Design review of a nanobody against acetylglutamate kinase

The site on acetylglutamate kinase posed a problem of mixed chemistry. Its largely helical surface set tryptophan and aliphatic side chains among several glutamates, so a binder had to cover hydrophobic groups lying right beside carboxylates that are costly to take out of water. All structures here were modeled, and every effect on binding is a prediction rather than a measurement.

Target sequence: MRFHHPPSIEDLQDMAEAAFSAIPQELREAVRGTAILVEELPDDDTLEALEIEHPWELTGLYRGTPLTEKSVLDTPSGPDTIFLYREPILVEWIETGEDLFRLVRNVLIHEIGHHFGFSDDEIARLEGEG

Starting nanobody sequence: QVQLQESGGGLVQPGGSLRLSCAASGFTDDNRGMYWVRQAPEKGLEWVSTISYDSSIAYYKDSVKGRFTVSRDNAKNTLYLQMNSLKPEDAAQYYCARGHGSYHGKYYRGQGTQVTVSS

Here is the predicted structure of the unmutated complex.
Amino acid sequence: MRFHHPPSIEDLQDMAEAAFSAIPQELREAVRGTAILVEELPDDDTLEALEIEHPWELTGLYRGTPLTEKSVLDTPSGPDTIFLYREPILVEWIETGEDLFRLVRNVLIHEIGHHFGFSDDEIARLEGEG
Amino acid sequence: QVQLQESGGGLVQPGGSLRLSCAASGFTDDNRGMYWVRQAPEKGLEWVSTISYDSSIAYYKDSVKGRFTVSRDNAKNTLYLQMNSLKPEDAAQYYCARGHGSYHGKYYRGQGTQVTVSS
């Protein structure tokens, strides 16, 4: 796909929602009511908390309570949110030459998989299934 | 062994120009793009520009677009950054960088080269 200008936040938001429908069903079923939000960059608090030295490396982040920690004291909160970060995604897209839709799909698989405790090998396999 | 070596930094006046070079060696040929990042004193690292392996796509941070040009010469394994119309806010240590291995693998960068812009 050729762009005459870089994809906007809104372009990536639309792409991310379409890509969510294309991730493996076991991951889709693991997340219910999860929101997807595209932002330009991770904020400083996020980078500090995750000890990220290179901000462009953080293409996405799943933010929510792990299922094993949702307890009998459940306090309703907003939906779990998957953040996608535009600048890191575009840098990686150009660096790797990957199809952008597949890159966005694989970021989603990666973030959801890690949140639910999938191993790196399992995540890599799921990224290859598509 | 993978190595990246930046050069070409120096002291310039506002409005001046510099051309940075990055010599790359030791990479397995996985046809990756390369990028420039920078770090001003006591600030975080900031992405500046990326160029694809075949130079068909180049992308720039808005603050440098139109003033900086990234290019590469794959026969020489060298990445370049032509910096024109330099501003005091461009003063930083500049690093070239490249991904390694898998999709979310390690990134390599060199030791950097200092760009100083003073009136």
């Amino acid at each position: 796909m050729r762009f005459h200008h870089p994809p906007s936040i809104e372009d990536l938001q639309d792409m991310a929602e379409a890509a969510f429908s294309a991730i493996p069903q076991e991951l889709r079923e693991a997340v219910r009511g999860t929101a997807i939000l595209v932002e330009e960059l991770p904020d400083d608090d996020t980078l500090e908390a995750l000890e990220i030295e290179h901000p462009w490396e953080l293409t996405g982040l799943y933010r929510g309570t792990p299922l094993t920690e949702k307890s009998v004291l459940d306090t309703p909160s907003g939906p779990d949110t998957i953040f996608l970060y535009r600048e890191p995604i575009l840098v990686e897209w150009i660096e790797t030459g990957e199809d952008l839709f597949r890159l966005v799909r694989n970021v989603l698989i990666h973030e959801i998989g890690h949140h639910f405790g999938f191993s790196d090998d399992e995540i890599a396999r799921l990224e290859g299934e598509g | 062994q993978v190595q990246l070596q930046e050069s070409g930094g120096g002291l310039v006046q506002p409005g001046g120009s510099l051309r940075l070079s990055c010599a790359a060696s030791g990479f397995t040929d996985d046809n990756r793009g390369m990028y420039w990042v920078r770090q001003a004193p006591e600030k975080g690292l900031e992405w500046v520009s990326t160029i694809s392996y075949d130079s068909s796509i180049a992308y720039y941070k808005d603050s440098v677009k139109g003033r900086f040009t990234v290019s590469r010469d794959n026969a020489k394994n060298t990445l370049y950054l032509q910096m024109n119309s330099l501003k005091p806010e461009d003063a930083a240590q500049y690093y070239c960088a490249r991904g390694h291995g898998s999709y979310h693998g390690k990134y390599y960068r060199g030791q950097g080269t200092q760009v100083t812009v003073s009136s």

Residues are numbered sequentially along each chain, not by an antibody scheme. In the starting model, binder Tyr35, Val37 and Leu45 gathered around target Trp56, while binder Thr50, Ile57 and Tyr59 covered target Ile94. Binder Arg32, Gly33 and Gly99 converged on target Glu95, and binder Lys61 and Arg109 formed salt bridges with target Glu87 and Glu53, respectively. Each design was made from the baseline, the best sequence at that point.

R32T+I51V+G99K+H104R rendered the binder less potent in predicted binding. In the baseline, binder Arg32 in CDR1 formed a salt bridge with target Glu95, and the backbone of Gly99 in CDR3 hydrogen-bonded to the same residue. Binder Ile51 and His104 only grazed the target. The variant had no reliable pose, so its contacts were unknown. Losing the salt bridge may have mattered, but no mutation was isolated.

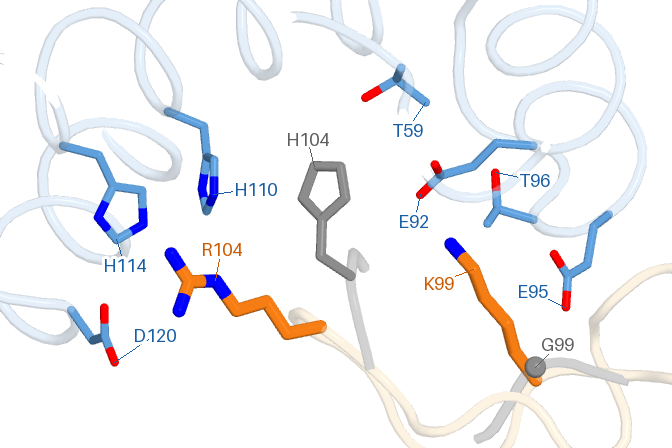
H104R and G99K are overlaid on the baseline pose near target Thr59, Glu92, Glu95 and His110, with old side chains gray, new ones orange and target residues blue. Dashes in these pictures mark polar contacts in a single prediction; the text follows the consensus of the predictions, so the two can differ.

The bottom line on D30N+S102T was poorer predicted binding. Neither binder Asp30 in CDR1 nor Ser102 in CDR3 had a lasting contact with the target, and the variant could not be placed with confidence. The contacts did not explain this result.

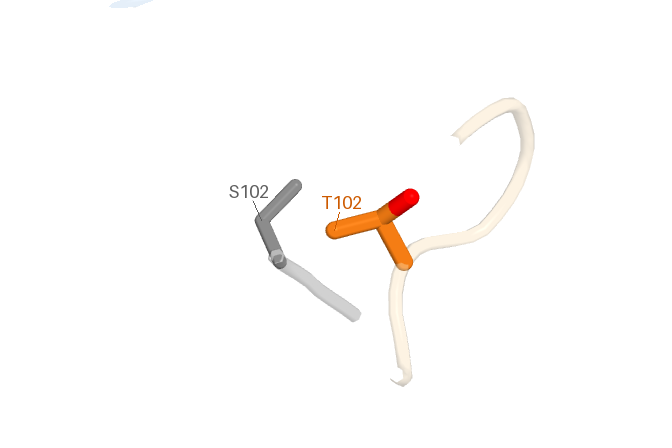
S102T is shown with no target residue close enough to draw.

With I51V+S52Y, predicted binding went down. Both of these binder CDR2 residues had only brushed target Ile94, and no dependable pose emerged after the change. Valine trims a side chain, whereas tyrosine in place of serine adds a whole ring, so crowding at the edge of the hydrophobic patch was one possible cause.

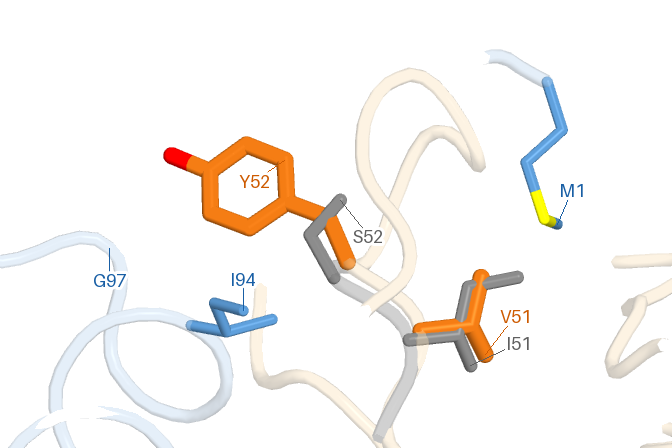
S52Y and I51V are shown near target Met1, Ile94 and Gly97.

The Y35W variant was predicted to engage the target less strongly than the baseline did. Binder Tyr35 in CDR1 had hydrogen-bonded to target Trp56 and rested against Trp56, Val91 and Glu95. The variant's binding mode was uncertain. Tryptophan lacks the hydroxyl and has a wider ring system, which probably fitted poorly among those neighbors.

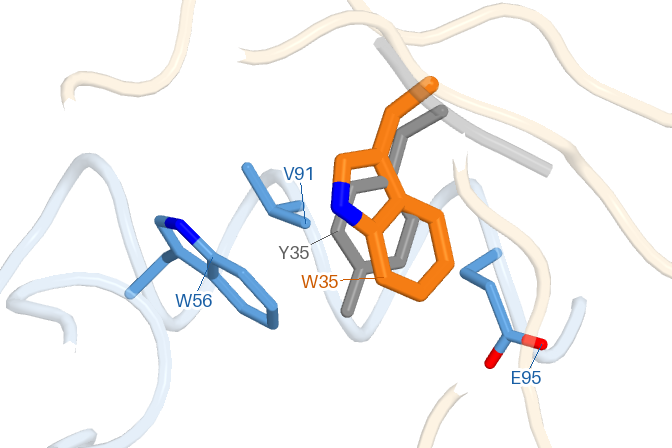
Y35W is shown beside target Trp56, Val91 and Glu95.

I51T+Y59R+R98Y+Y107N made the binder less potent in the prediction. Binder Tyr59 in CDR2 had lain across target Pro6, Leu90 and Ile94 and hydrogen-bonded to Arg86. Binder Tyr107 in CDR3 had leaned on target Glu57, while binder Ile51 and Arg98 made only marginal contact. No convincing pose was found. Arginine at position 59 might have given up aromatic packing and brought like charges together, though the other mutations could also have contributed.

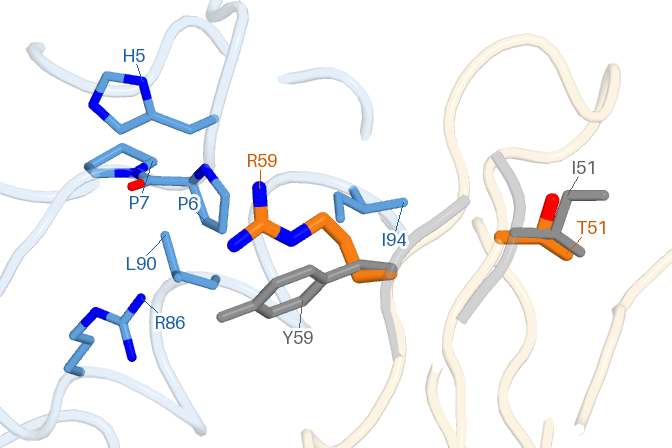
Y59R and I51T are overlaid on the baseline pose near target Pro6, Arg86, Leu90 and Ile94.

The bottom line on Y35K was greatly improved predicted binding, and this design became the baseline. Binder Lys35 gave up the tyrosine's hydrogen bond to target Trp56 and its contact with Val91, but still lay against Trp56 and now formed a salt bridge with Glu95. Binder Arg32 also gained packing against that glutamate. Lysine appeared to suit both sides of the local chemistry, with its methylene chain along the indole and its charged tip paired with the carboxylate.

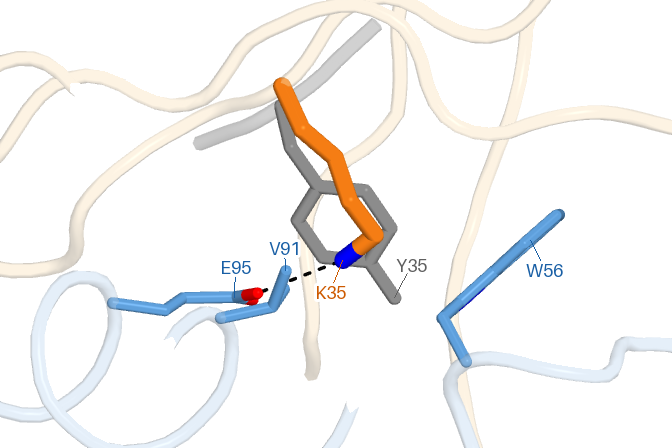
Y35K is shown beside target Trp56, Val91 and Glu95.

With D30N+K35Y+I57Q+H104R, predicted binding fell sharply. The design removed the salt bridge from binder Lys35 to target Glu95 and put a polar amide where binder Ile57 in CDR2 had covered target Ile94. Binder Asp30 and His104 had no persistent contacts in the baseline. The variant lacked a trustworthy pose, but losing a charge pair together with a hydrophobic contact was a reasonable explanation.

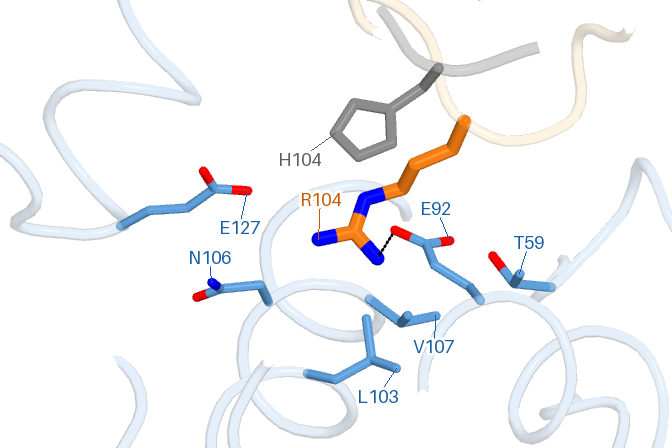
H104R is shown with target Thr59, Glu92, Leu103, Asn106, Val107 and Glu127.

The G33Y+S52K variant was predicted to engage the target far less strongly than the baseline did. Binder Gly33 in CDR1 had made a backbone-to-backbone hydrogen bond with target Glu95, and binder Ser52 had just reached target Ile94. The new complex could not be modeled confidently. Such a close approach of two main chains may leave no room for a tyrosine, although the lysine's effect could not be separated out.

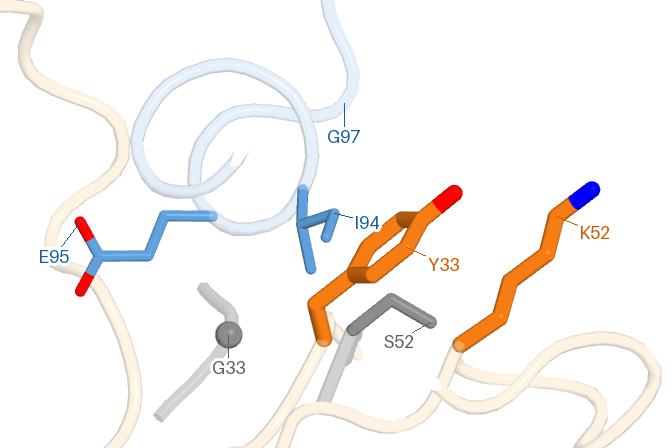
G33Y and S52K are shown near target Ile94, Glu95 and Gly97.

K35Y+H104R rendered the binder less potent in modeled binding. The restored binder Tyr35 sat against target Trp56 and Glu95 but could not form the salt bridge, and binder Arg32 lost its packing against that glutamate. Binder Arg104 only skimmed target Thr59, Glu92 and His110, where the histidine had made no stable contact. The decline was consistent with the value of a positive charge at position 35, for which the peripheral arginine apparently did not compensate.

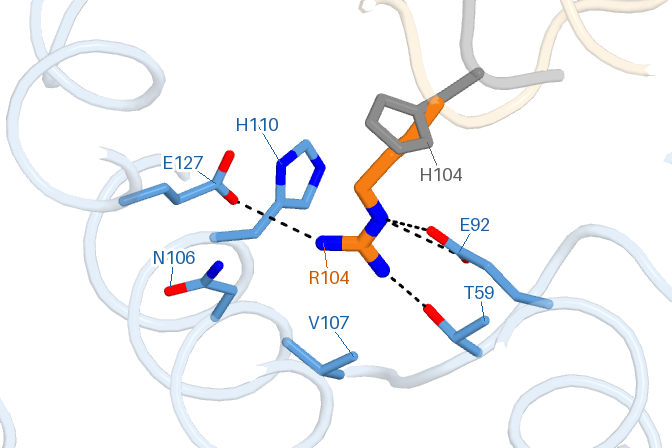
H104R is shown with target Thr59, Glu92, Asn106 and His110.

For A58K+Y107T, the bottom line was improved predicted binding, and both mutations entered the baseline. Binder Tyr107 had rested against target Trp56 and Glu57. Thr107 instead nestled against target His54 and Trp56, hydrogen-bonded to Trp56 and Glu57, and added a backbone hydrogen bond to Glu57. Elsewhere, binder Lys35 gained contact with target Val91, and binder Arg109 gained a salt bridge to target Glu53 and a hydrogen bond to His54. Binder position 58 in CDR2 had no consistent contact before or after. The short, hydroxyl-bearing threonine may have let the surfaces settle closer, though this pair alone could not assign the credit.

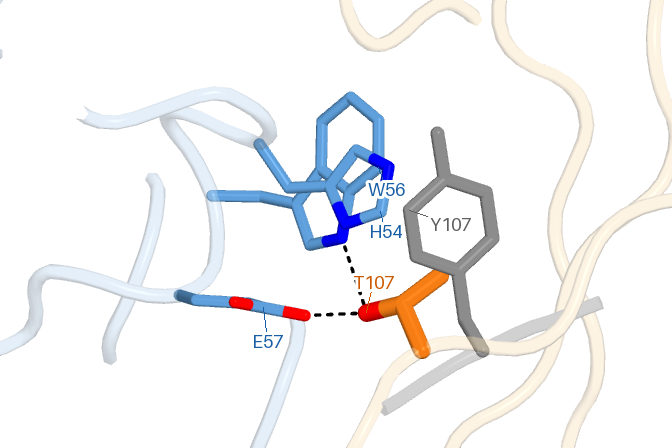
Y107T is shown beside target His54, Trp56 and Glu57.

With G99L+H100L+S102A+Y103K, predicted binding went up, and all of these CDR3 mutations were carried forward. Binder Leu99 kept the backbone hydrogen bond to target Glu95 and added packing against it. Binder positions 100 and 102 remained without steady partners. There were losses too: binder Lys103 dropped the tyrosine's contacts with target Leu103 and Asn106, including a hydrogen bond to the latter, and binder Arg32 lost its salt bridge and packing with target Glu95. The leucine's packing, or extra positive charge near an acidic surface, might have outweighed these losses, but the contacts did not settle the matter.

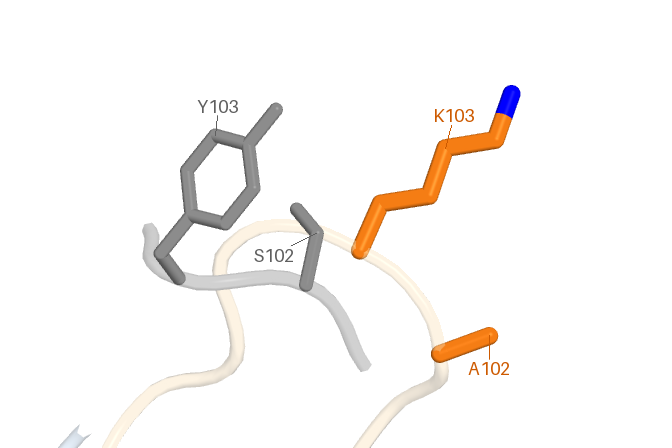
Y103K and S102A are shown with the old binder overlaid on the new pose and no target residue close enough to draw.

The N31R+R32N+Y59W+T107R variant was predicted to engage the target far less strongly than the baseline did. Binder Asn31 and Arg32 had little or no contact by then. Binder Tyr59, however, spanned target Pro6, Leu90, Val91 and Ile94 and hydrogen-bonded to Arg86, while binder Thr107 held target Trp56 and Glu57. No credible pose resulted. Enlarging both closely fitted residues was a likelier cause than the CDR1 changes.

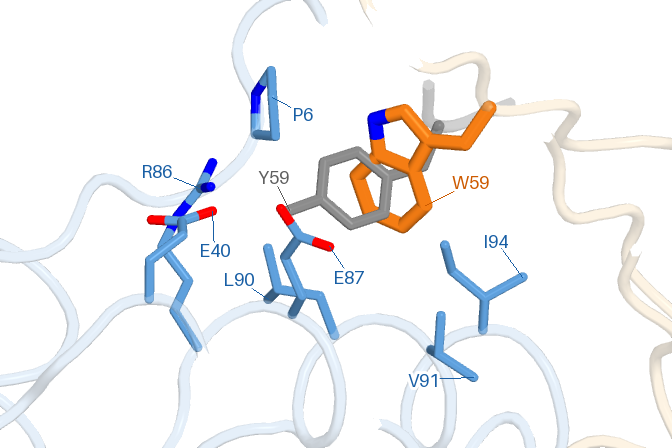
Y59W is shown among target Pro6, Arg86, Glu87, Leu90, Val91 and Ile94.

G33L+T50V+L99R+T107V left the binder much less potent in predicted binding. Binder Gly33 and Leu99 had both held target Glu95 through backbone hydrogen bonds, and binder Thr50 in CDR2 had touched target Ile94. At binder position 107, valine kept threonine's shape but removed the hydroxyl available to target Trp56 and Glu57. That loss and the added bulk at position 33 were plausible causes, but with the pose unresolved and several changes together, neither could be singled out.

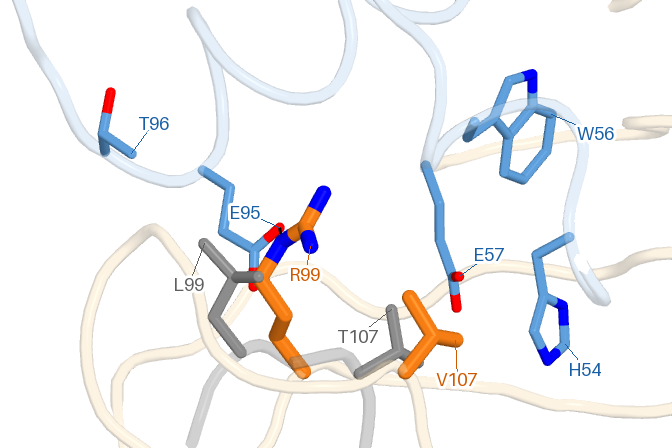
T107V and L99R are shown near target His54, Trp56, Glu57, Glu95 and Thr96.

The bottom line on T107Y was much poorer predicted binding. Binder Tyr107 still touched target Trp56 but reached toward Glu95, packing against it and hydrogen-bonding to it. The threonine's hydrogen bonds to target Trp56 and Glu57 disappeared, as did its contact with His54. Although binder Lys35 gained packing against target Glu95, binder Leu99 lost its backbone bond to that residue, and binder Arg109 lost its salt bridge to target Glu53. This single reversion isolated the value of threonine and suggested that the large ring disturbed neighboring interactions as well.

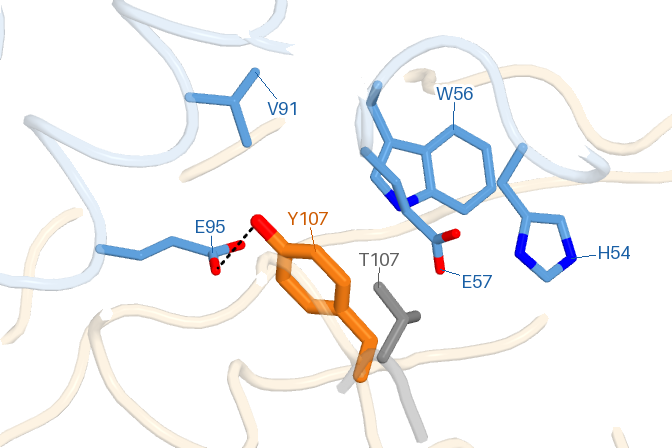
T107Y is shown with target His54, Trp56, Glu57, Val91 and Glu95.

With R32H+G33A+S52Q+Y59H, predicted binding dropped steeply. Binder Arg32 and Ser52 had been at the fringe of the interface, whereas Gly33 supplied the main-chain bond to target Glu95 and binder Tyr59 covered the patch around target Leu90 and Ile94. The variant could not be positioned reliably. Even a methyl group may have crowded position 33, and the smaller, more polar histidine probably replaced tyrosine poorly, but neither change was tested alone.

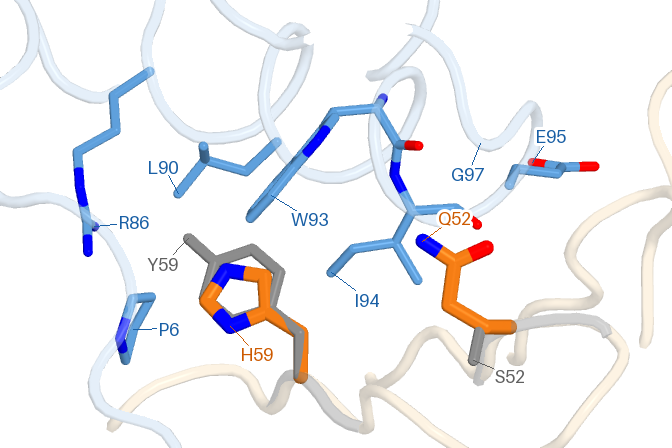
Y59H and S52Q are overlaid on the baseline pose near target Pro6, Arg86, Leu90, Trp93 and Ile94.

The best design overall carried Y35K+A58K+G99L+H100L+S102A+Y103K+Y107T. It was predicted to bind far better than the starting nanobody, and its interface was modeled with confidence.

Final sequence: QVQLQESGGGLVQPGGSLRLSCAASGFTDDNRGMKWVRQAPEKGLEWVSTISYDSSIKYYKDSVKGRFTVSRDNAKNTLYLQMNSLKPEDAAQYYCARLLGAKHGKTYRGQGTQVTVSS

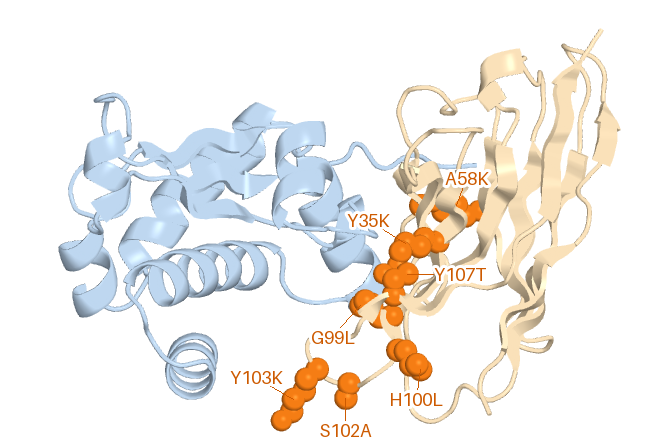
The whole final complex is shown with the target pale blue, the binder pale orange and the side chains that differ from the start as orange spheres.

The predictions favored a binder that covered target Trp56 while giving the nearby glutamates polar partners. The clearest preferences, each backed by a single mutation, were lysine at binder position 35, lying against target Trp56 and Val91 and pairing with Glu95, and threonine at binder position 107, hydrogen-bonding to target Trp56 and Glu57. Aromatic residues fared worse at both positions.

The favored interface also held target Glu95 through the backbones of binder Gly33 and Leu99. Hydrophobic cover came from binder Val37, Leu45 and Trp47 around target Trp56, and from binder Thr50, Ile57 and Tyr59 around target Ile94. Binder Lys61 and Arg109 supplied positive charges for target Glu87 and Glu53, though these framework contacts were never varied. Every design that replaced binder Gly33 or Tyr59, or enlarged Ser52, fared worse, always alongside other mutations. On that weaker evidence, the predictions favored keeping the tyrosine at position 59 and avoiding added bulk at positions 33 and 52.